# Reading a minibinder interface on a chitin-binding type-2 domain, one replacement at a time

The target is a chitin-binding type-2 domain-containing protein from Onchocercidae, and the sequence used may be one domain of it. No laboratory measurements went into this: the structures and the binding outcomes are all computed predictions.

Target sequence: MDGHTAMVLKSISDQECPEPNGLFPHPTDCHLFIFCGNSNAYVKQCPANTFFNDAIKVCDHMTNAPDTCK

Starting minibinder, 90 residues: PIKVWKGKTENYLIMFILEPKTLMKITYDKKVKKLIIVLIEEEEGVPFGEGMEEYLDEVAEKLGMEKEEVSEEELKEKIEEFEEEIKEEQ

Backbone model:
């Protein structure tokens, strides 16, 4: 395995965009969200001690996080 | 032109700022009194454009946010207004 193949897999593990553009929750990590631009998916990380609150489409403080988000 | 969405919910003050190559999301959580700023810059090959604006328009409609098109000078005024609203919540 070369390094660029590993990076591609890591960076596109959630590349399926529900819509061509937008911000969407990451399927397995509440501290990440998916940025979609023209159907290209990019995983982005919320700032420390925050999670992606899909109801308002912002990174929010962990005090408001559901029990499933650590 | 710079696009700004601004709104309030029960627990948050929220502002989205869309420029040609960046999206800035500013959220003030009224309950814990903390400000969160997230900056998303254009990735190579993934331009911001009408698609992201249309998406944010839909989000803003659901959240009851108001949209304005502003100049750079007007943006400074909008940010100052947002900062003053935060002080009122403190």
């Amino acid at each position: 395995m070369d390094g660029h193949t590993a990076m591609v897999l890591k960076s596109i593990s959630d590349q399926e965009c529900p819509e061509p553009n937008g911000l969407f929750p990451h399927p397995t990590d509440c501290h990440l969200f998916i940025f979609c631009g023209n159907s290209n998916a990019y995983v982005k990380q919320c700032p420390a001690n925050t999670f992606f609150n899909d109801a308002i489409k912002v990174c929010d403080h962990m005090t408001n996080a559901p029990d499933t988000c650590k | 032109p710079i696009k700004v969405w601004k709104g309030k919910t029960e627990n948050y003050l929220i502002m989205f700022i869309l420029e040609p190559k960046t999206l800035m999301k500013i959220t003030y959580d009224k309950k814990v009194k903390k400000l969160i700023i997230v900056l998303i810059e254009e990735e190579e090959g993934v331009p911001f454009g009408e698609g992201m604006e249309e998406y944010l328009d839909e989000v803003a409609e659901k959240l009851g946010m108001e949209k304005e098109e502003v100049s750079e000078e007007e943006l400074k005024e909008k940010i100052e207004e947002f900062e003053e609203e935060i002080k009122e919540e403190q």

The starting design sits on the target with three strands, a loop and the first helix. On the strands, the binder's Tyr12, Phe16, Lys25, Val38 and Ile40 face the target's Ile56 to Asp60 stretch, along with its Leu23, Phe33, Phe35 and Pro47. The loop, with Glu43, Val46 and Phe48, covers the target's Phe35, Tyr42 and Lys44. The helix brings Met52, Tyr55, Val59 and Leu63 against the target's Asn21 to Phe24, Phe35, Ile56 and Lys57.

Each design below is compared with the parent sequence, meaning the best one so far.

## 1. E43Q/V59R

Two replacements come together. In the binder's loop, Glu43 rests on the target's Tyr42 and forms a salt bridge with its Lys44; it becomes glutamine. On the first helix, Val59 lies against the target's Lys57 and becomes arginine.

This design is predicted to bind worse, so the parent sequence stays. Neither new side chain is placed reliably. Glutamine has no charge to offer Lys44, and arginine brings a positive charge towards Lys57, so either could plausibly hurt; the pair can't be separated here.

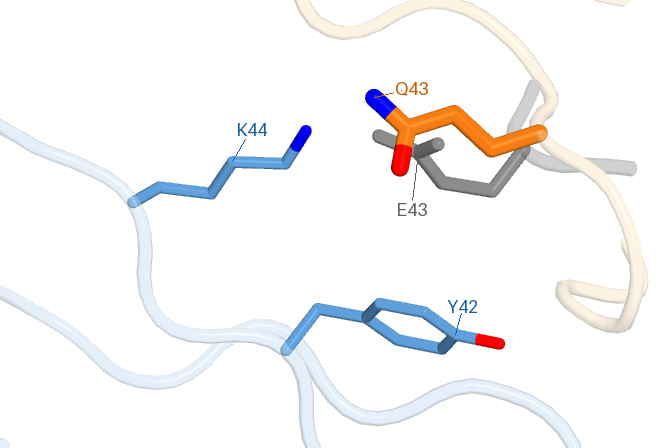
Close-up of E43Q beside the target's Tyr42 and Lys44, with the old side chain gray, the new one orange and the target's residues blue. Each close-up shows one of several predicted models, with close polar atoms joined by dashes; some don't hold up in repeat predictions, and the text doesn't count them.

## 2. Y12F

Tyr12, on the binder's second strand, packs against the target's Ile56 and Asp60 and hydrogen-bonds to Asp60 and Asn64. Phenylalanine keeps the ring but drops the hydroxyl.

Predicted binding is about the same, and the parent sequence is kept. Phe12 still packs against Ile56 and Asp60, without the hydrogen bonds. The likely reading is that the ring matters more here than the polar contacts.

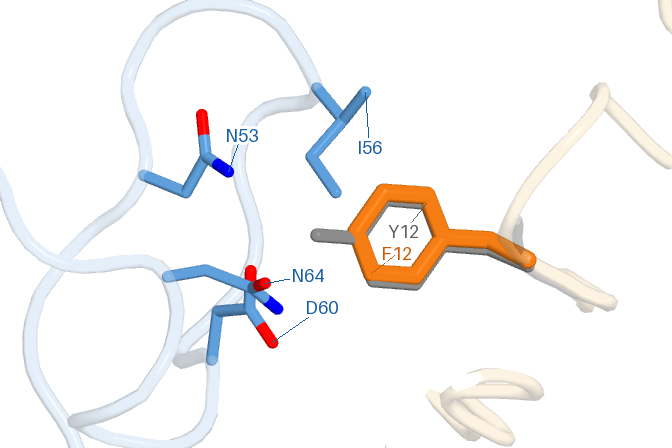
Close-up of Y12F with the target's Asn53, Ile56, Asp60 and Asn64.

## 3. E43D

Back to Glu43 in the loop, which still touches the target's Tyr42 and pairs with Lys44. Aspartate carries the same charge on a shorter side chain.

There is no real change in predicted binding, and the parent sequence carries on. Asp43 holds the salt bridge to Lys44 but loses the packing on Tyr42, and the binder's Val46 no longer packs on the target's Phe35. Keeping the negative charge probably offsets much of that loss.

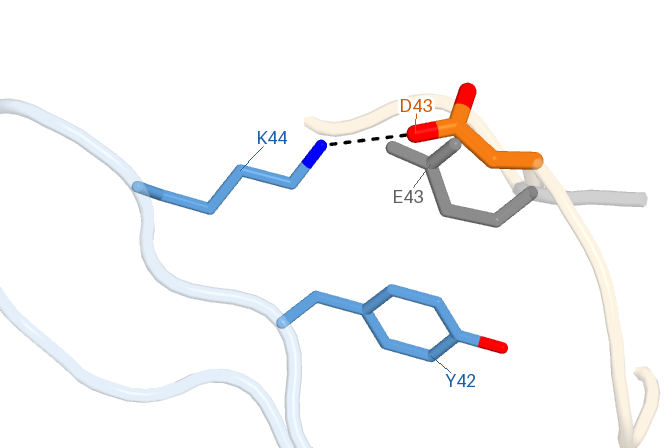
Close-up of E43D with the target's Tyr42 and Lys44.

## 4. Y55R

Tyr55, on the first helix, touches the target's Asn21, Gly22, Leu23, Phe24 and Lys57. Its side chain also hydrogen-bonds to the backbone of Leu23 and to Lys57. The replacement is arginine, long and positively charged.

The model expects this design to bind worse, and it is dropped. Arg55 has no dependable position, so its contacts can't be described. A likely problem is that arginine lacks the aromatic ring and adds positive charge near Lys57.

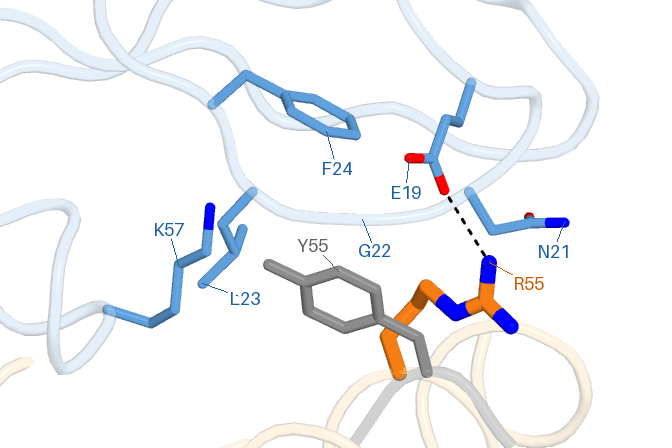
Close-up of Y55R with the target's Glu19, Asn21, Gly22, Leu23, Phe24 and Lys57.

## 5. T27S/F48I

Thr27, on the third strand, makes only slight contact with the target's Val58; it becomes serine. Phe48, in the loop, packs against the target's Phe35; it becomes isoleucine.

This design is predicted to bind better and becomes the new parent sequence. Ser27 now packs on Val58, and Ile48 keeps the contact with Phe35. Elsewhere, the binder's Ile14 gains packing on Ile56, while Val46 loses Phe35. Ile48 shows that an aliphatic side chain can fill the Phe35 contact, but which replacement brings the gain is unresolved.

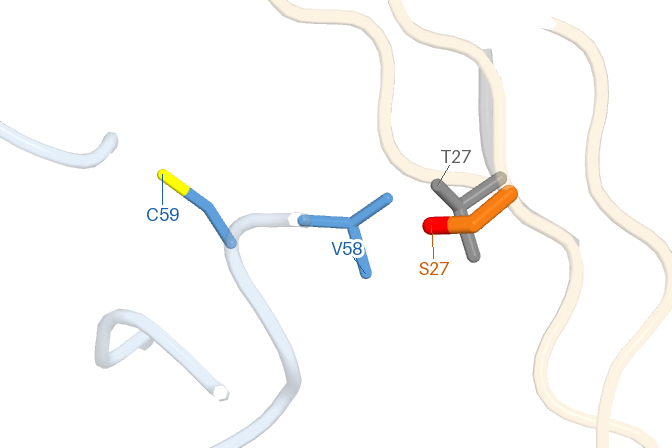
Close-up of T27S with the target's Val58 and Cys59.

## 6. M52S

Met52, on the first helix, packs its long, greasy side chain against the target's Gly22 and Phe35. Serine is short and polar.

Predicted binding becomes far worse, and the parent sequence is unchanged. The model gives no trustworthy placement for Ser52. Serine is probably too small and too polar to replace the hydrophobic contact with Phe35.

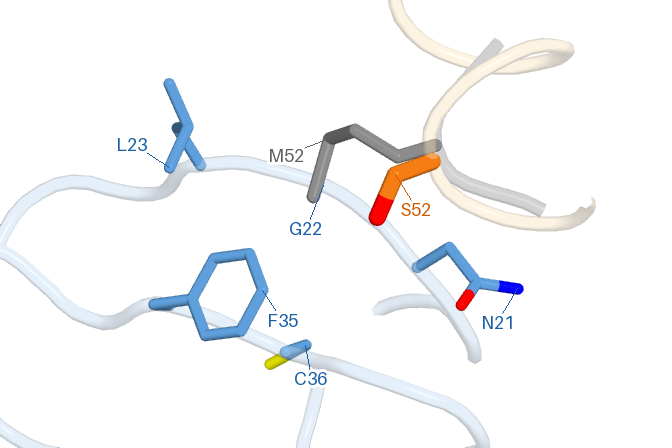
Close-up of M52S with the target's Asn21, Gly22, Leu23, Phe35 and Cys36.

## 7. F16D

On the second strand, the binder's Phe16 packs against the target's Val58. Aspartate exchanges that large aromatic ring for a small, negatively charged group.

The computed result is far worse binding, so Phe16 remains. Asp16 can't be located with confidence. The simplest inference is that a charged group is a poor partner for the hydrophobic Val58.

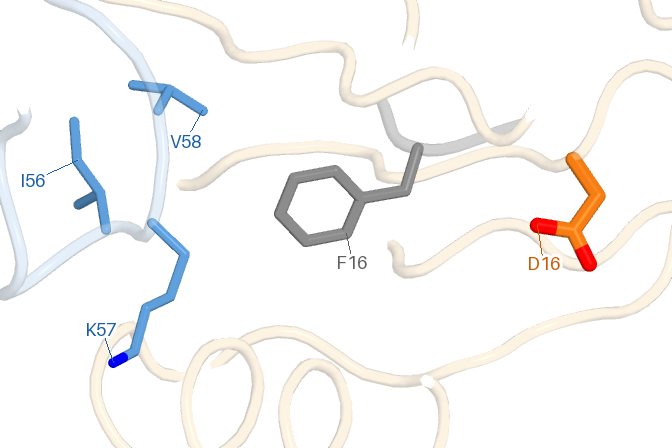
Close-up of F16D, with the variant laid onto the earlier design's pose, and the target's Ile56, Lys57 and Val58.

## 8. Y55L

Tyr55 has the same neighbours as before: the target's Asn21 to Phe24 and Lys57, with hydrogen bonds to the backbone of Leu23 and to Lys57. This time the replacement is leucine, hydrophobic but neither aromatic nor able to hydrogen-bond through its side chain.

This one is predicted to bind far worse and is set aside. Leu55 has no reliable pose. Together with Y55R, it suggests that neither greasiness nor a polar group alone stands in for tyrosine, which combines a ring with a hydroxyl.

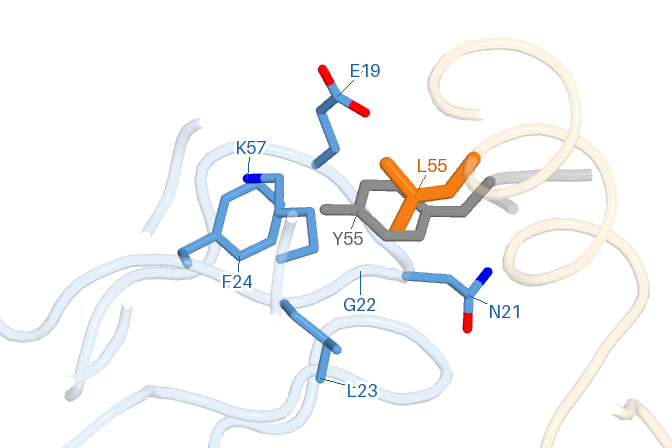
Close-up of Y55L with the target's Glu19, Asn21, Gly22, Leu23, Phe24 and Lys57.

## 9. V46I

Val46 sits in the binder's loop against the target's Gly37 and Tyr42. Isoleucine is slightly larger and equally hydrophobic.

Predicted binding hardly moves, and valine stays in the parent sequence. Ile46 packs on Phe35 and Tyr42 but gives up Gly37. One contact is exchanged for another, which fits the flat result.

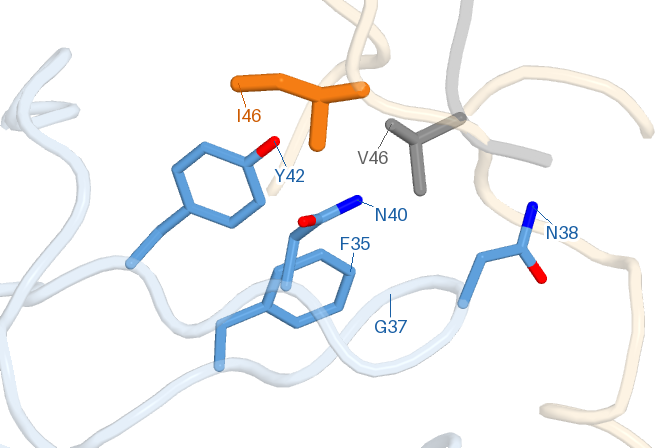
Close-up of V46I with the target's Phe35, Gly37, Asn38, Asn40 and Tyr42.

## 10. Y55E/L63A

Both replacements are on the first helix. Tyr55, with its contacts to the target's Asn21 to Phe24 and Lys57, becomes glutamate. Leu63, which packs on the target's Ile56, becomes alanine.

The pair is predicted to bind far worse, and neither is kept. Neither new residue has a settled position. Glutamate loses the ring and alanine has little side chain to cover Ile56, so both may contribute, in unknown shares.

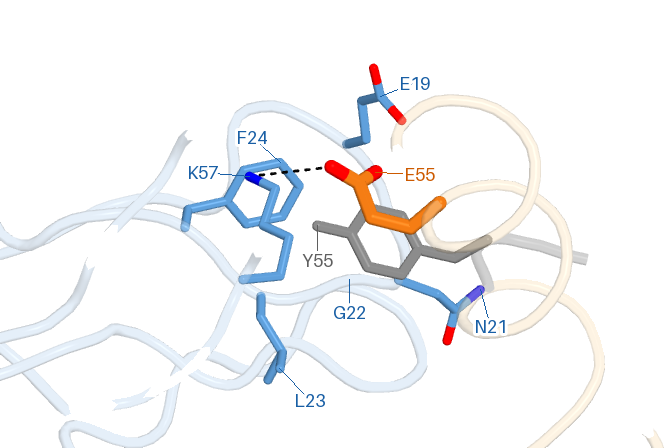
Close-up of Y55E with the target's Glu19, Asn21, Gly22, Leu23, Phe24 and Lys57.

## 11. V32F/L63A

Val32, in a loop, packs against the target's His61 and Thr63 and becomes the much bulkier phenylalanine. L63A returns with it, again shortening the side chain that meets the target's Ile56.

Once more the prediction is far worse binding, and the parent sequence holds. No clear contacts can be read for Phe32 or Ala63. Extra bulk at one site and lost hydrophobic cover at the other are both possible causes.

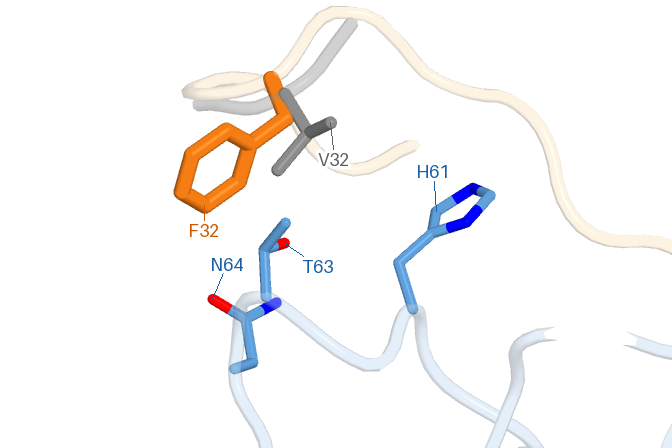
Close-up of V32F with the target's His61, Thr63 and Asn64.

## 12. G51A

Gly51, at the first helix, only grazes the target's Asn21. Alanine adds a single methyl group.

The design comes out about level with the parent sequence, which is retained. Ala51 makes slight contact with Asn21, Gly37 and Asn38. Nearby, the binder's Val46 gains Phe35 and Met52 gains Leu23, while Tyr55 loses Phe24. These small shifts seem to cancel out.

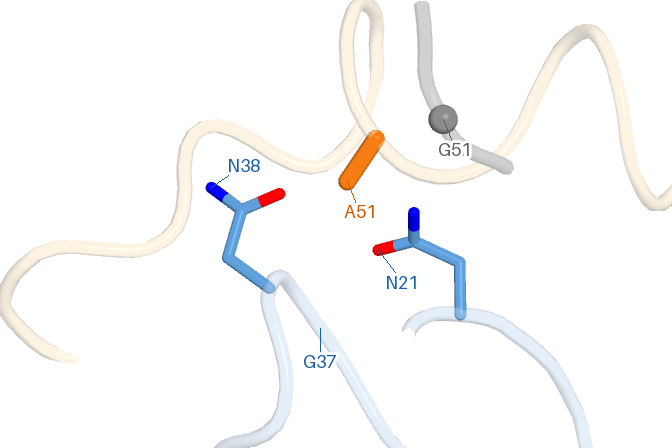
Close-up of G51A with the target's Asn21, Gly37 and Asn38.

## 13. D29S

Asp29, on the third strand, hydrogen-bonds to the target's Asn64 but also lies near the target's Asp60, which carries the same negative charge. Serine is polar and uncharged.

This design is predicted to bind far better, and it becomes the parent sequence. Ser29 keeps the hydrogen bond to Asn64. Elsewhere, the binder's Ile40 gains Leu23, Val46 gains Phe35, and Gly45 forms a hydrogen bond to Asn40 through its own backbone; Phe16 loses Val58. Relief of the repulsion with Asp60 is the likely main reason.

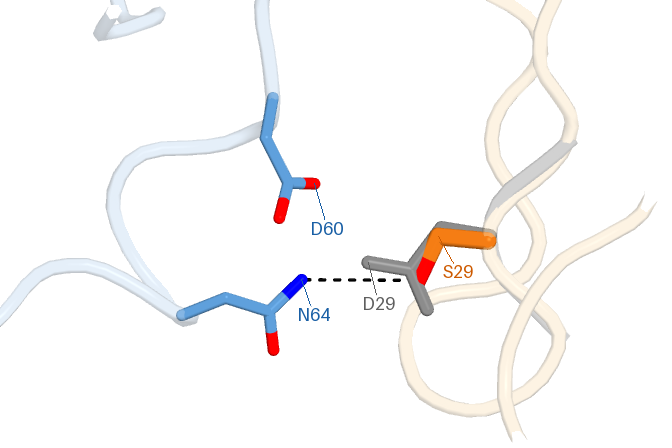
Close-up of D29S with the target's Asp60 and Asn64.

## 14. Y55D/L63M

Tyr55, still against the target's Asn21 to Phe24 and Lys57, becomes aspartate. Leu63, still on the target's Ile56, becomes methionine, which is also hydrophobic.

Predicted binding is far worse, so both original residues stay. Neither Asp55 nor Met63 is placed with confidence. The loss of tyrosine's ring is the likelier cause, since methionine is the milder change, but the pairing leaves that unproven.

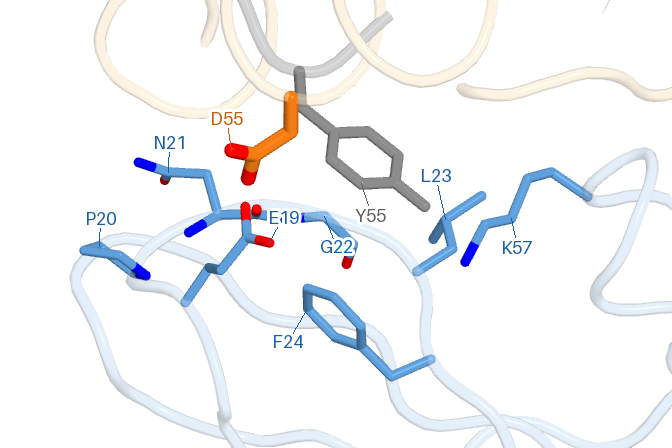
Close-up of Y55D, with the variant laid onto the earlier design's pose, and the target's Glu19, Pro20, Asn21, Gly22, Leu23, Phe24 and Lys57.

## 15. V38I

Val38, on the fourth strand, packs against the target's Pro47 and Cys59. Isoleucine adds a little hydrophobic bulk.

The model predicts worse binding, and valine is kept. Ile38 touches Val58 and Cys59 but leaves Pro47. Three other binder contacts also disappear: Val46 with Cys36, Pro47 with Gly37, and Tyr55 with Leu23. The added bulk may disturb an already close fit.

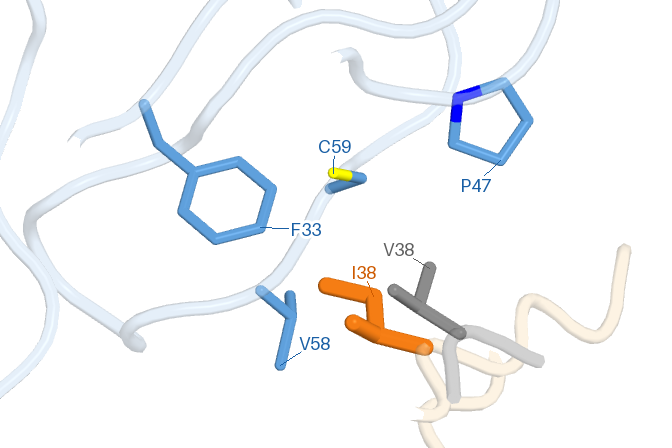
Close-up of V38I with the target's Phe33, Pro47, Val58 and Cys59.

## 16. K25L

Lys25, on the third strand, packs on the target's Leu23, and its side chain hydrogen-bonds to the backbone of Lys57. Leucine is hydrophobic and uncharged.

This design is predicted to bind better and replaces the parent sequence. Leu25 still packs on the target's Leu23, now joined there by the binder's own Leu23, and Met52 gains Asn21. The hydrogen bond to Lys57 goes, as do Tyr12's to Asn64 and Ile36's packing on Asp60 and His61. A likely reason is that leucine suits a hydrophobic neighbour better than a charged lysine does.

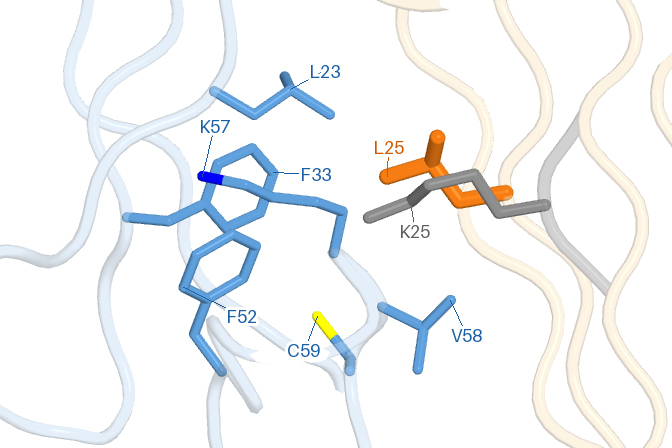
Close-up of K25L with the target's Leu23, Phe33, Phe52, Lys57, Val58 and Cys59.

## The final design and what this target wants

The overall best is the last design, carrying T27S, F48I, D29S and K25L, and it is predicted to bind far better than the start.

Final sequence: PIKVWKGKTENYLIMFILEPKTLMLISYSKKVKKLIIVLIEEEEGVPIGEGMEEYLDEVAEKLGMEKEEVSEEELKEKIEEFEEEIKEEQ

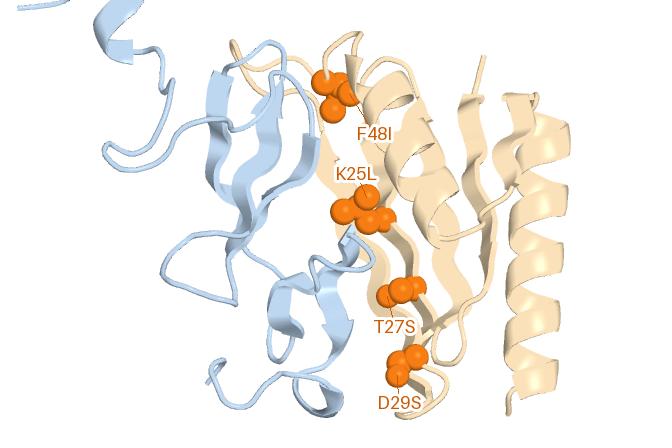
The whole final complex, with the target pale blue, the binder pale orange and the side chains that differ from the start as orange spheres.

The predictions favor a binder that keeps tyrosine at position 55, against the target's Asn21 to Phe24 and Lys57. Arginine and leucine both fail there alone, and the acidic residues fail in combination with changes at Leu63. Hydrophobic side chains are favored at 16, facing Val58 and Lys57, and at 52, facing Gly22 and Phe35; a small polar or acidic residue at these sites is best avoided. Leucine at 25 suits the target's Leu23.

Charge needs matching. Near Asp60, position 29 does better with neutral, polar serine than with aspartate. Near Lys44, an acidic residue at 43 is a sensible choice, since aspartate holds the salt bridge, though the glutamine result is clouded by V59R.

Size matters at some sites and not others. Valine is preferred to isoleucine at 38, while 46 tolerates either. Position 12 needs its ring more clearly than its hydroxyl, and alanine at 51 is neutral. Leucine at 63 and valine at 32 look worth keeping, but they were changed only alongside other residues, so that advice is tentative.